Target, coatomer subunit epsilon from Plagiorchiida (possibly a single domain): MSGFEFIDAFQAYLLGNFQSALKVLQRIRSPDENTKFKIDVLTYRIYIAQKKYGIVLDEVPEDTESIELKLLRITALFFTNPSKRTRLIEELDDIMSGTLNPEDETALVLAATVYLNAGVRSSFHNIFSGSRKSTEDTASRK

Starting design, a 63-residue minibinder: MKTLKEVIKEKLPDIELSDKEYEFAEKYARENGIDDFEEFIDADNPLALAEVLVVGMIQAANQ

Predicted starting complex, target first:
């Protein structure tokens, strides 16, 4: 049930239909914890796309344990605080070099967003250079 | 209509993807209703651009 509605909202978001995407997300009833988290993350991605960075910074705690929420906050700060961009890129590099689930496409997209807009092209191309790329080249090709 | 590769090379030349990565990115974009790549890039939505490129890179890596 909620899977179809979430996909509909995500496609509306990609097309720039942000109000439609938000309305679809708001109609999802009784989401389990995992679905609720996915809804919240996509909602914050939509706010960033609308340049409503303040909402993200007000609602996402600075001390969150969630890697996706940390990246959402870094993304919002990157666009609102040009003087802090070097520090934010260093923080992003630390996160991406740590124990990150390589299947976490949301985290990869948020990191790529920051790297592309900072002009750190080598970091953008290297977001997949961790265990995924190395493992594919080394372990499974024999 | 221009391909995604052509538009990115014109407007965002610092972005360098392989031909396979461009193929998968363009396929993904079209599957989601993005057909005019000049309009898409001109909208300046950095999250949507990153989504399309990252999916292209993931799918190319899975070949």
């Amino acid at each position: 049930m909620s899977g179809f509605e979430f996909i509909d909202a995500f496609q509306a978001y990609l097309l720039g239909n942000f109000q439609s995407a938000l309305k679809v997300l708001q109609r999802i009833r009784s989401p389990d914890e995992n679905t609720k988290f996915k809804i919240d993350v996509l909602t914050y991605r939509i706010y960033i796309a609308q340049k409503k960075y303040g909402i993200v910074l007000d609602e996402v705690p600075e001390d969150t344990e969630s890697i996706e929420l940390k990246l959402l906050r870094i993304t919002a700060l990157f666009f609102t605080n040009p003087s802090k961009r070097t520090r934010l890129i260093e923080e992003l590099d630390d996160i991406m070099s740590g124990t990150l689930n390589p299947e976490d496409e949301t985290a990869l997209v948020l990191a790529a967003t920051v790297y592309l807009n900072a002009g750190v092209r080598s970091s953008f191309h290297n977001i997949f250079s961790g265990s995924r790329k190395s493992t594919e080249d080394t372990a499974s090709r024999k | 209509m221009k391909t995604l590769k052509e538009v990115i090379k014109e407007k965002l030349p610092d972005i360098e993807l392989s031909d396979k990565e461009y193929e998968f990115a363009e396929k993904y974009a079209r599957e989601n209703g993005i057909d005019d790549f000049e309009e898409f890039i001109d909208a300046d939505n950095p999250l949507a651009l990153a989504e399309v490129l990252v999916v292209g890179m993931i799918q190319a890596a899975n070949q």

The site is helical and largely nonpolar. The binder's fourth helix runs from target Arg45 and Ile48, past Thr113 and Val109, to Phe124 and Phe128, while its second helix meets target Gln11 and Leu14. All structures and binding effects here are computed, not measured. Mutations are in the binder, and each trial is built on and compared with the reference, the best design so far.

## Trial 1

Leu17Tyr/Asn45Met/Val54Leu is expected to hurt. Binder Met45 reaches target Leu15 and Gly16, and Leu54 adds target Ala112, while Tyr17 has no stable partner. The added contacts do not explain the loss, and no single mutation can be blamed.

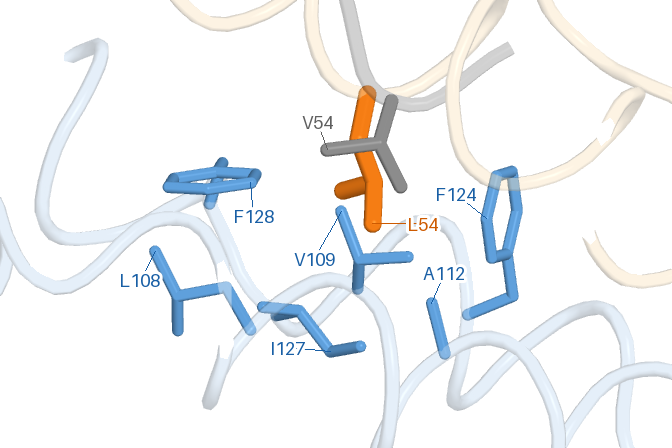
Val54Leu near target Leu108, Val109, Ala112 and Phe128, with the old side chain gray, the new one orange and target residues blue. Throughout, dashed lines are the polar contacts of just the one model drawn; some don't hold up in repeat predictions, and the text doesn't count them.

## Trial 2

Leu47Pro is inferior by the score. Leucine lies against target Arg45, Ile48 and Thr113; proline keeps Thr113 but trades the others for Ala49. Its compact ring probably covers this patch less well.

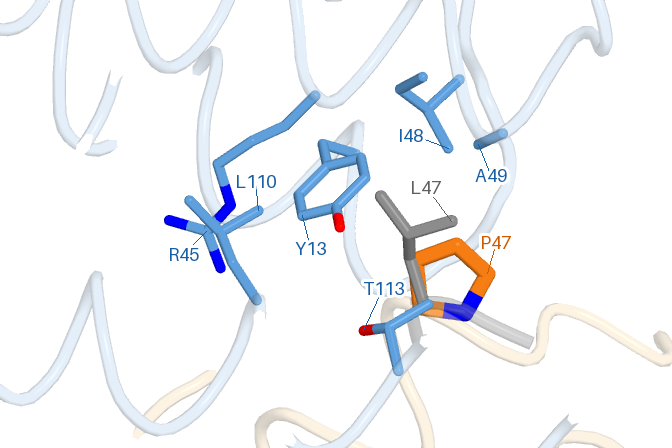
Leu47Pro with target Arg45, Ile48, Ala49 and Thr113.

## Trial 3

Glu51Asp makes little difference and is not retained. The shorter acid preserves the salt bridge to target Arg45, giving up contact with target Phe10 and gaining a hydrogen bond to Tyr13. These changes may offset each other.

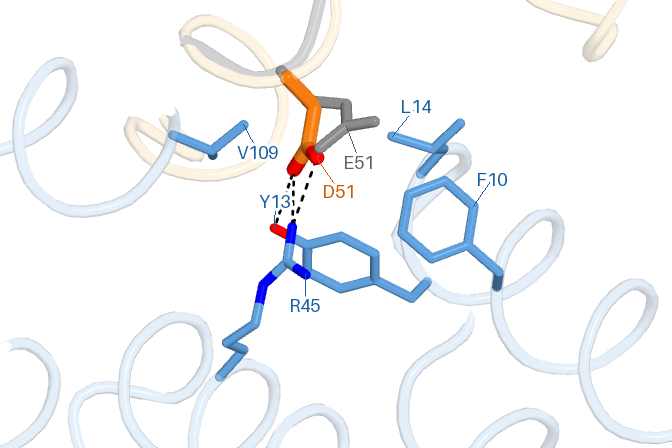
Glu51Asp beside target Phe10, Tyr13 and Arg45.

## Trial 4

Leu47Glu is expected to hurt. Glutamate touches target Thr113 but loses Arg45 and Ile48, and forms no salt bridge. A carboxylate is costly to remove from water, which may count against it here.

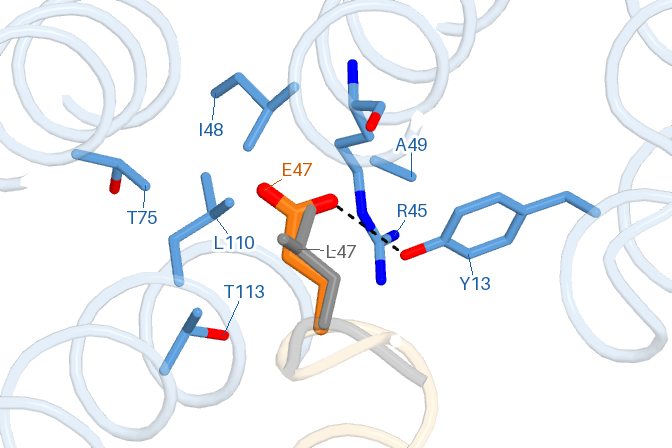
Leu47Glu near target Arg45, Ile48 and Thr113.

## Trial 5

Met57Lys is superior by the score and becomes the reference. Like methionine, lysine has a long chain that rests on target Phe124 and Phe128. It also hydrogen-bonds to target His125 in this model, although that need not be the cause of the gain.

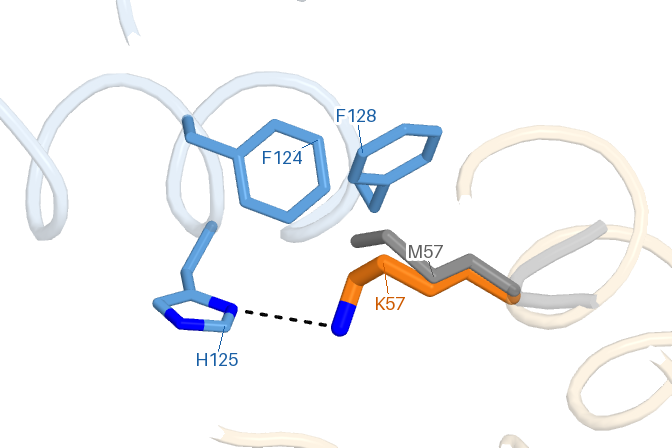
Met57Lys with target Phe124, His125 and Phe128.

## Trial 6

Asn32Thr/Pro46Ser/Leu47Trp is about level with the reference, which stays. Binder Thr32 loses the hydrogen bond to target Gln11, Ser46 gains one to target Asn117, and Trp47 lies against target Tyr13, Leu14, Phe18 and Ala49. Gains and losses may cancel within the group.

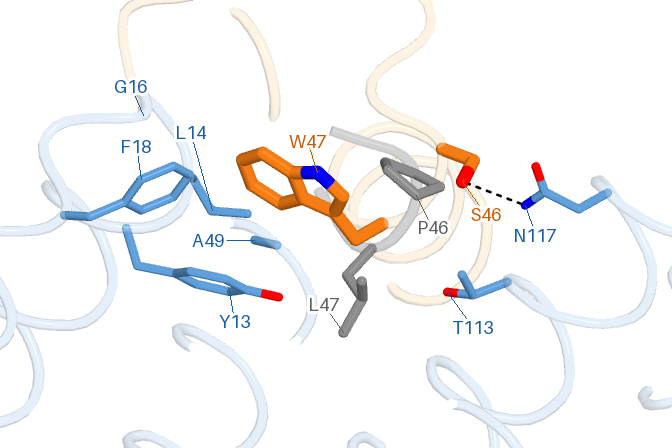
Pro46Ser/Leu47Trp among target Tyr13, Leu14, Phe18 and Asn117.

## Trial 7

Glu31Asn is essentially neutral and is set aside. Both side chains only graze target Gln11, consistent with a peripheral position. The backbone of binder Glu16 loses its hydrogen bond to target His125 at no evident cost.

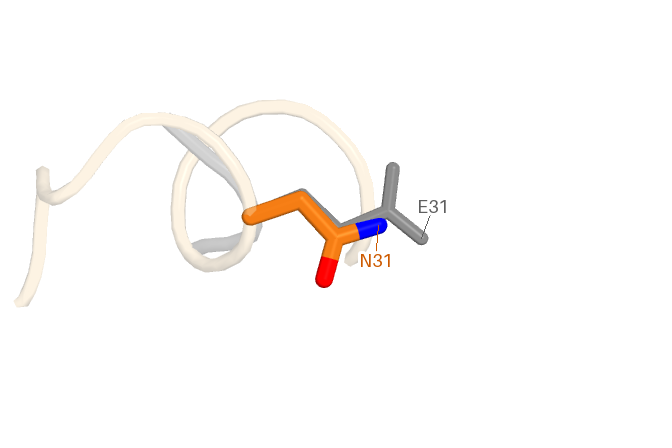
Glu31Asn, with no target residue close enough to draw.

## Trial 8

By the score, Pro46Glu is inferior. A hydrogen bond to target Asn117 replaces packing against Phe79 and Thr113. Proline suits the start of a helix, and its nonpolar contacts may be worth more than the new bond.

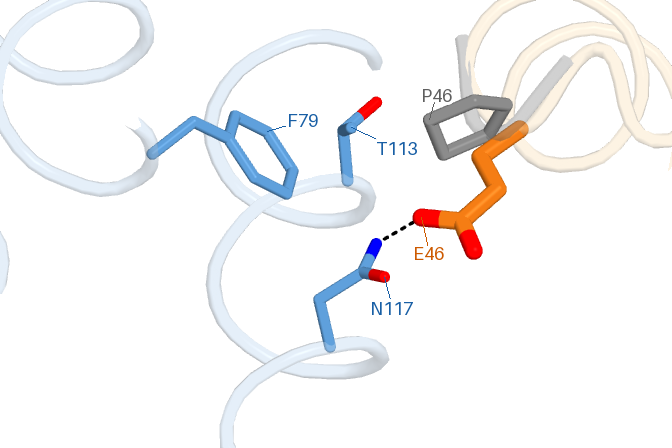
Pro46Glu with target Phe79, Thr113 and Asn117.

## Trial 9

Asn32Thr/Ala50Gln/Lys57Leu is expected to hurt. The binder shifts, and its positions 32 and 57 lose their hydrogen bonds to target Gln11 and His125. Where alanine sits against target Ala112 and Thr113, Gln50 makes only glancing contact. It may be too large, but its effect is not isolated.

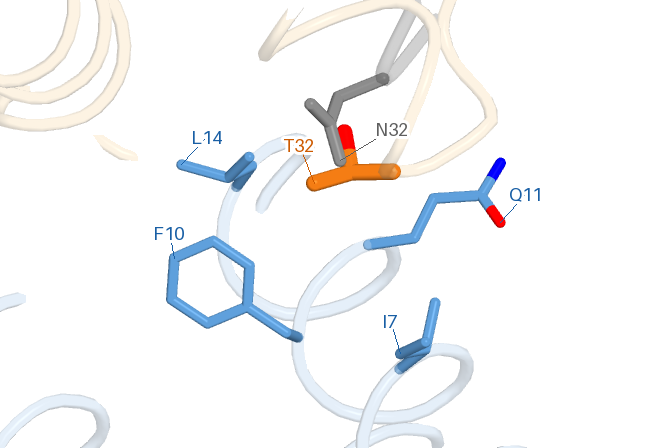
Asn32Thr near target Phe10, Gln11 and Leu14.

## Trial 10

Ala50Ser is expected to help and joins Lys57 in the reference. In place of alanine's packing on target Ala112 and Thr113, serine touches Val109 and hydrogen-bonds to both the backbone and side chain of Thr113. The gain plausibly comes from satisfying these polar groups with little added bulk. Binder Pro46 also gains contact with target Ile48 and Ala49.

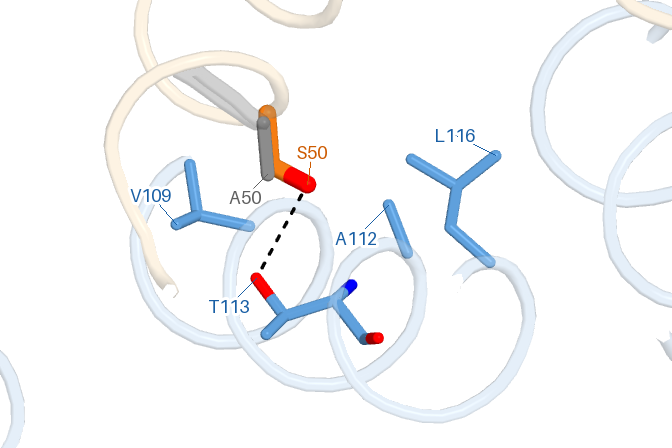
Ala50Ser beside target Val109, Ala112 and Thr113.

## Trial 11

Leu47Gln gives a design that is inferior by the score. Glutamine hydrogen-bonds to the backbone and side chain of target Arg45, but neither it nor binder Pro46 now touches target Ile48. In this background, the new bonds apparently do not repay the lost packing.

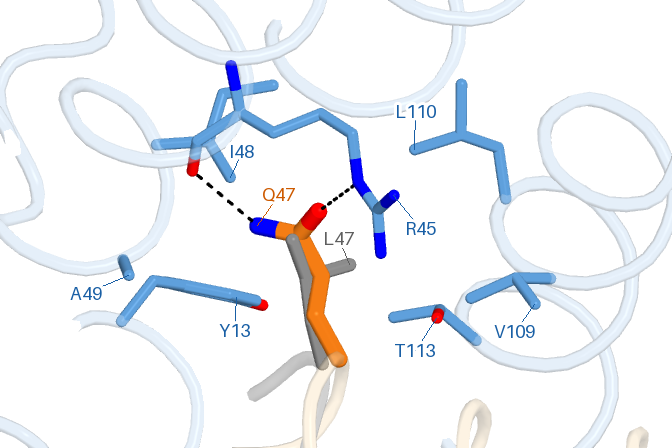
Leu47Gln with target Arg45, Ile48 and Thr113.

## Trial 12

Together, Asn32Val/Ile34Glu/Lys57Trp are expected to hurt. Binder Trp57 adds target Leu108, but Val32 cannot keep the hydrogen bond to target Gln11, and Glu34 finds no lasting partner. Binder Tyr28 also leaves target Leu14. Any of the mutations could contribute.

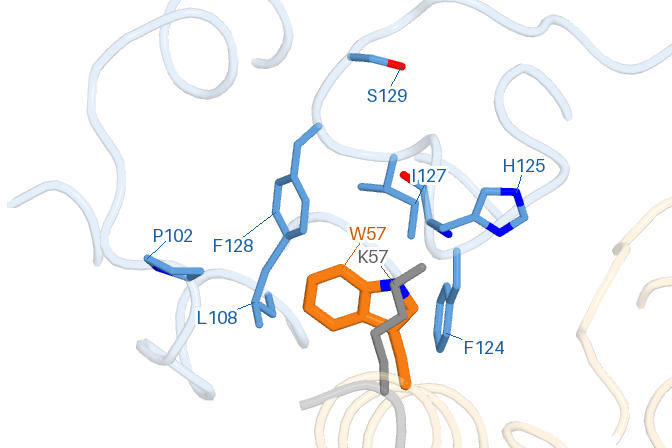
Lys57Trp among target Leu108, Phe124 and Phe128.

## Trial 13

Asn45Tyr/Pro46His/Val54Tyr is far inferior by the score. Binder positions 45 and 46 give up their packing against target Phe18, Ile48, Ala49, Lys51 and Phe79, while Tyr54 exchanges target Leu108 for Glu105. Binder Ser50 loses its bond to the target Thr113 backbone, suggesting that the bulky rings disturb the seating of the helix.

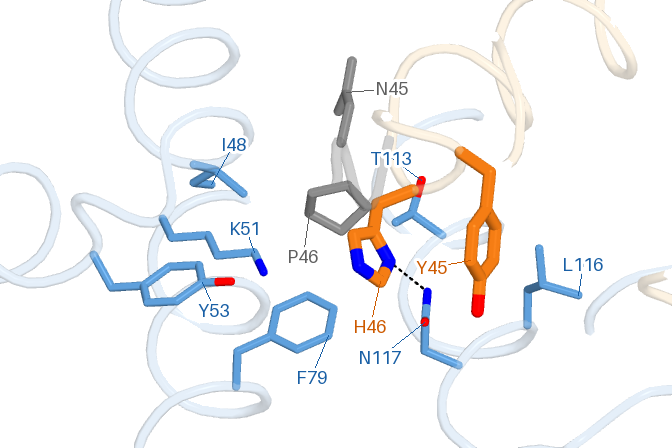
Asn45Tyr/Pro46His near target Ile48, Phe79, Thr113 and Asn117.

## Trial 14

The reversion Lys57Met is expected to hurt greatly. Lysine in the current reference contacts only target Phe128, with no bond to His125, and methionine actually adds Phe124. Distant contacts from binder Asn45 and Pro46 are lost, but the local contacts do not explain so large a penalty.

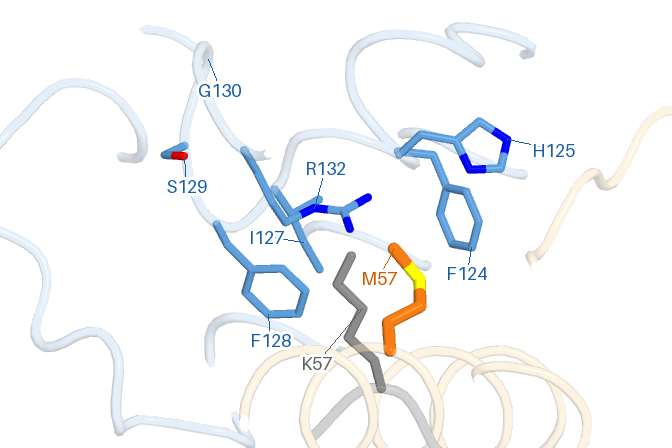
Lys57Met with target Phe124, His125 and Phe128.

## Trial 15

Ile58Val has no appreciable effect and is not kept. Isoleucine meets target Glu103, Glu105 and Leu108, whereas valine meets Phe128. This end of the helix seems to accept either branched side chain.

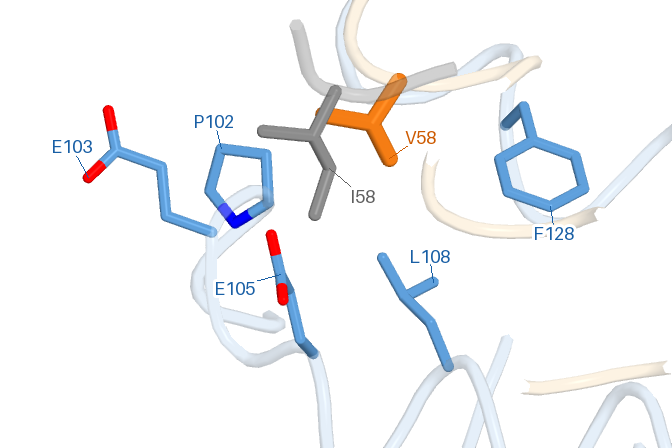
Ile58Val near target Glu103, Glu105, Leu108 and Phe128.

## Trial 16

Tyr28His/Phe40Gln/Leu47Lys is far inferior by the score. The complex cannot be modelled reliably, so the new contacts are unknown. Lysine might be repelled by target Arg45, and replacing the binder's aromatic residues near target Leu14 might weaken packing or the fold.

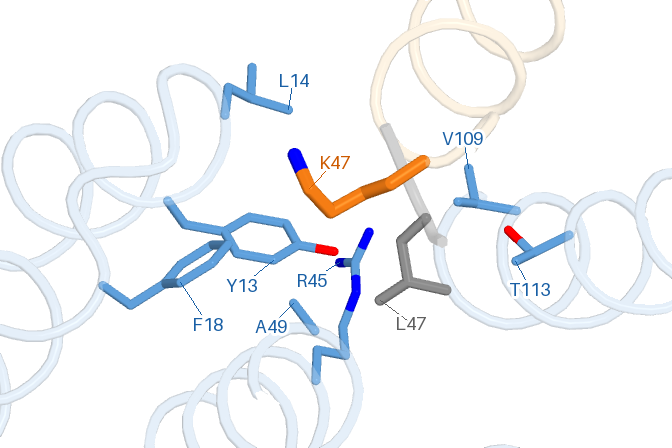
Leu47Lys with target Tyr13, Arg45 and Thr113.

## Trial 17

Leu17Met/Leu47Gln/Glu51Asp is expected to help, and all three mutations enter the reference. Binder Gln47 hydrogen-bonds to target Arg45, this time while keeping contact with Ile48. Binder Asp51 retains the salt bridge to target Arg45 and the hydrogen bond to Tyr13, which now also bonds to the backbone of binder Ala48. Binder Met17 makes no persistent contact.

Alone, Leu47Gln is inferior, and Glu51Asp is neutral in the starting design. The shorter acid may let glutamine fit better beside their shared arginine, although a contribution from Met17 cannot be excluded.

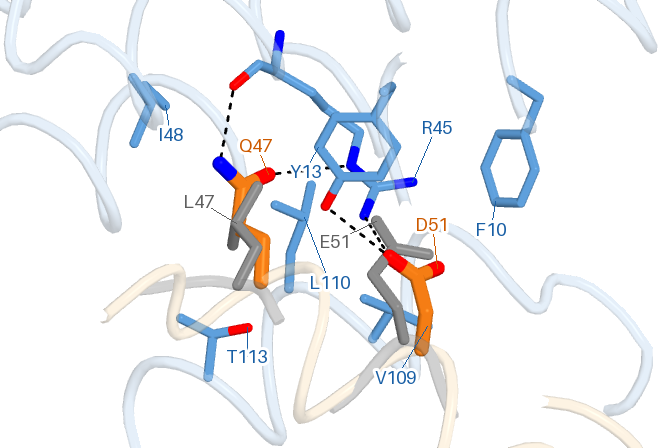
Leu47Gln/Glu51Asp among target Tyr13, Arg45, Ile48 and Val109.

## Trial 18

Gln47Glu is expected to hurt severely. Glutamate gains a salt bridge to target Arg45 and a hydrogen bond to Tyr13, but glutamine's hydrogen bonds to Arg45 disappear, and binder Asp51 loses its bond to target Tyr13. Unlike the amide, a carboxylate cannot donate a hydrogen bond, and burying it beside another acid probably costs more than the salt bridge returns.

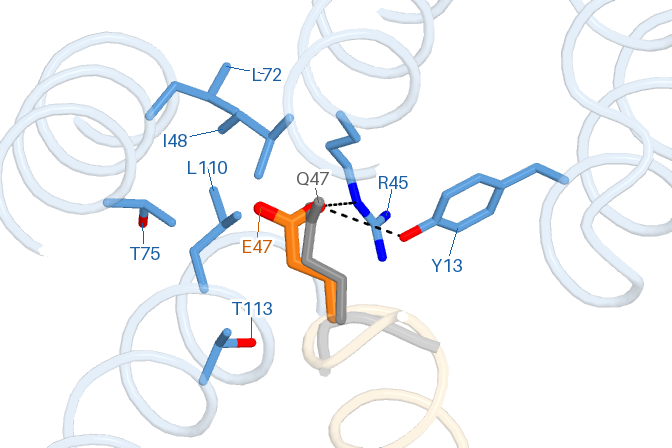
Gln47Glu with target Tyr13, Arg45, Ile48 and Leu110.

## Final design and preferences of the site

The best design, from trial 17, carries Leu17Met/Leu47Gln/Ala50Ser/Glu51Asp/Met57Lys. It is far superior to the start by the score, and its interface is predicted with confidence.

Final sequence: MKTLKEVIKEKLPDIEMSDKEYEFAEKYARENGIDDFEEFIDADNPQALSDVLVVGKIQAANQ

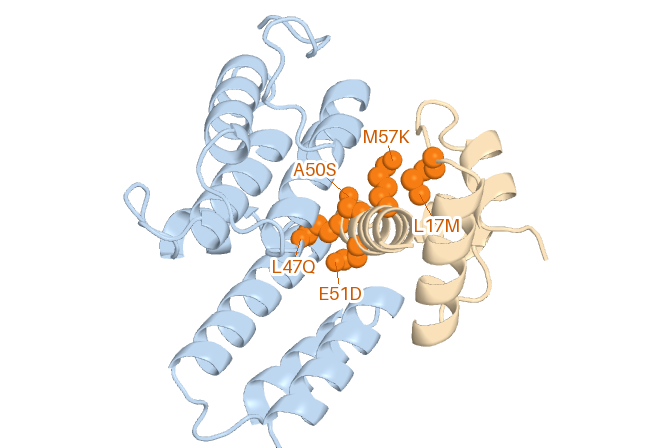
The final complex, with the target pale blue, the binder pale orange and side chains that differ from the start as orange spheres.

The predictions favor a helix that places compact polar groups within nonpolar packing. Binder position 50 suits serine, bonded to target Thr113, and position 51 holds an acid paired with target Arg45. Position 47 suits leucine, or glutamine when accompanied by Asp51 and Met17; both then touch target Ile48. At position 57, beside target Phe128, lysine is clearly preferred to methionine. Nonpolar binder Leu53, Val54 and Ile58 cover the region around target Phe124 and Phe128, while binder Tyr28 and Asn32 rest on target Leu14.

The predictions disfavor glutamate at binder positions 46 and 47, and proline at 47. Bulky replacements at 45, 50 and 54, and lysine at 47, also fare poorly, though only tested alongside other mutations. An extra hydrogen bond or salt bridge does not by itself improve predicted binding, particularly when it displaces existing contacts.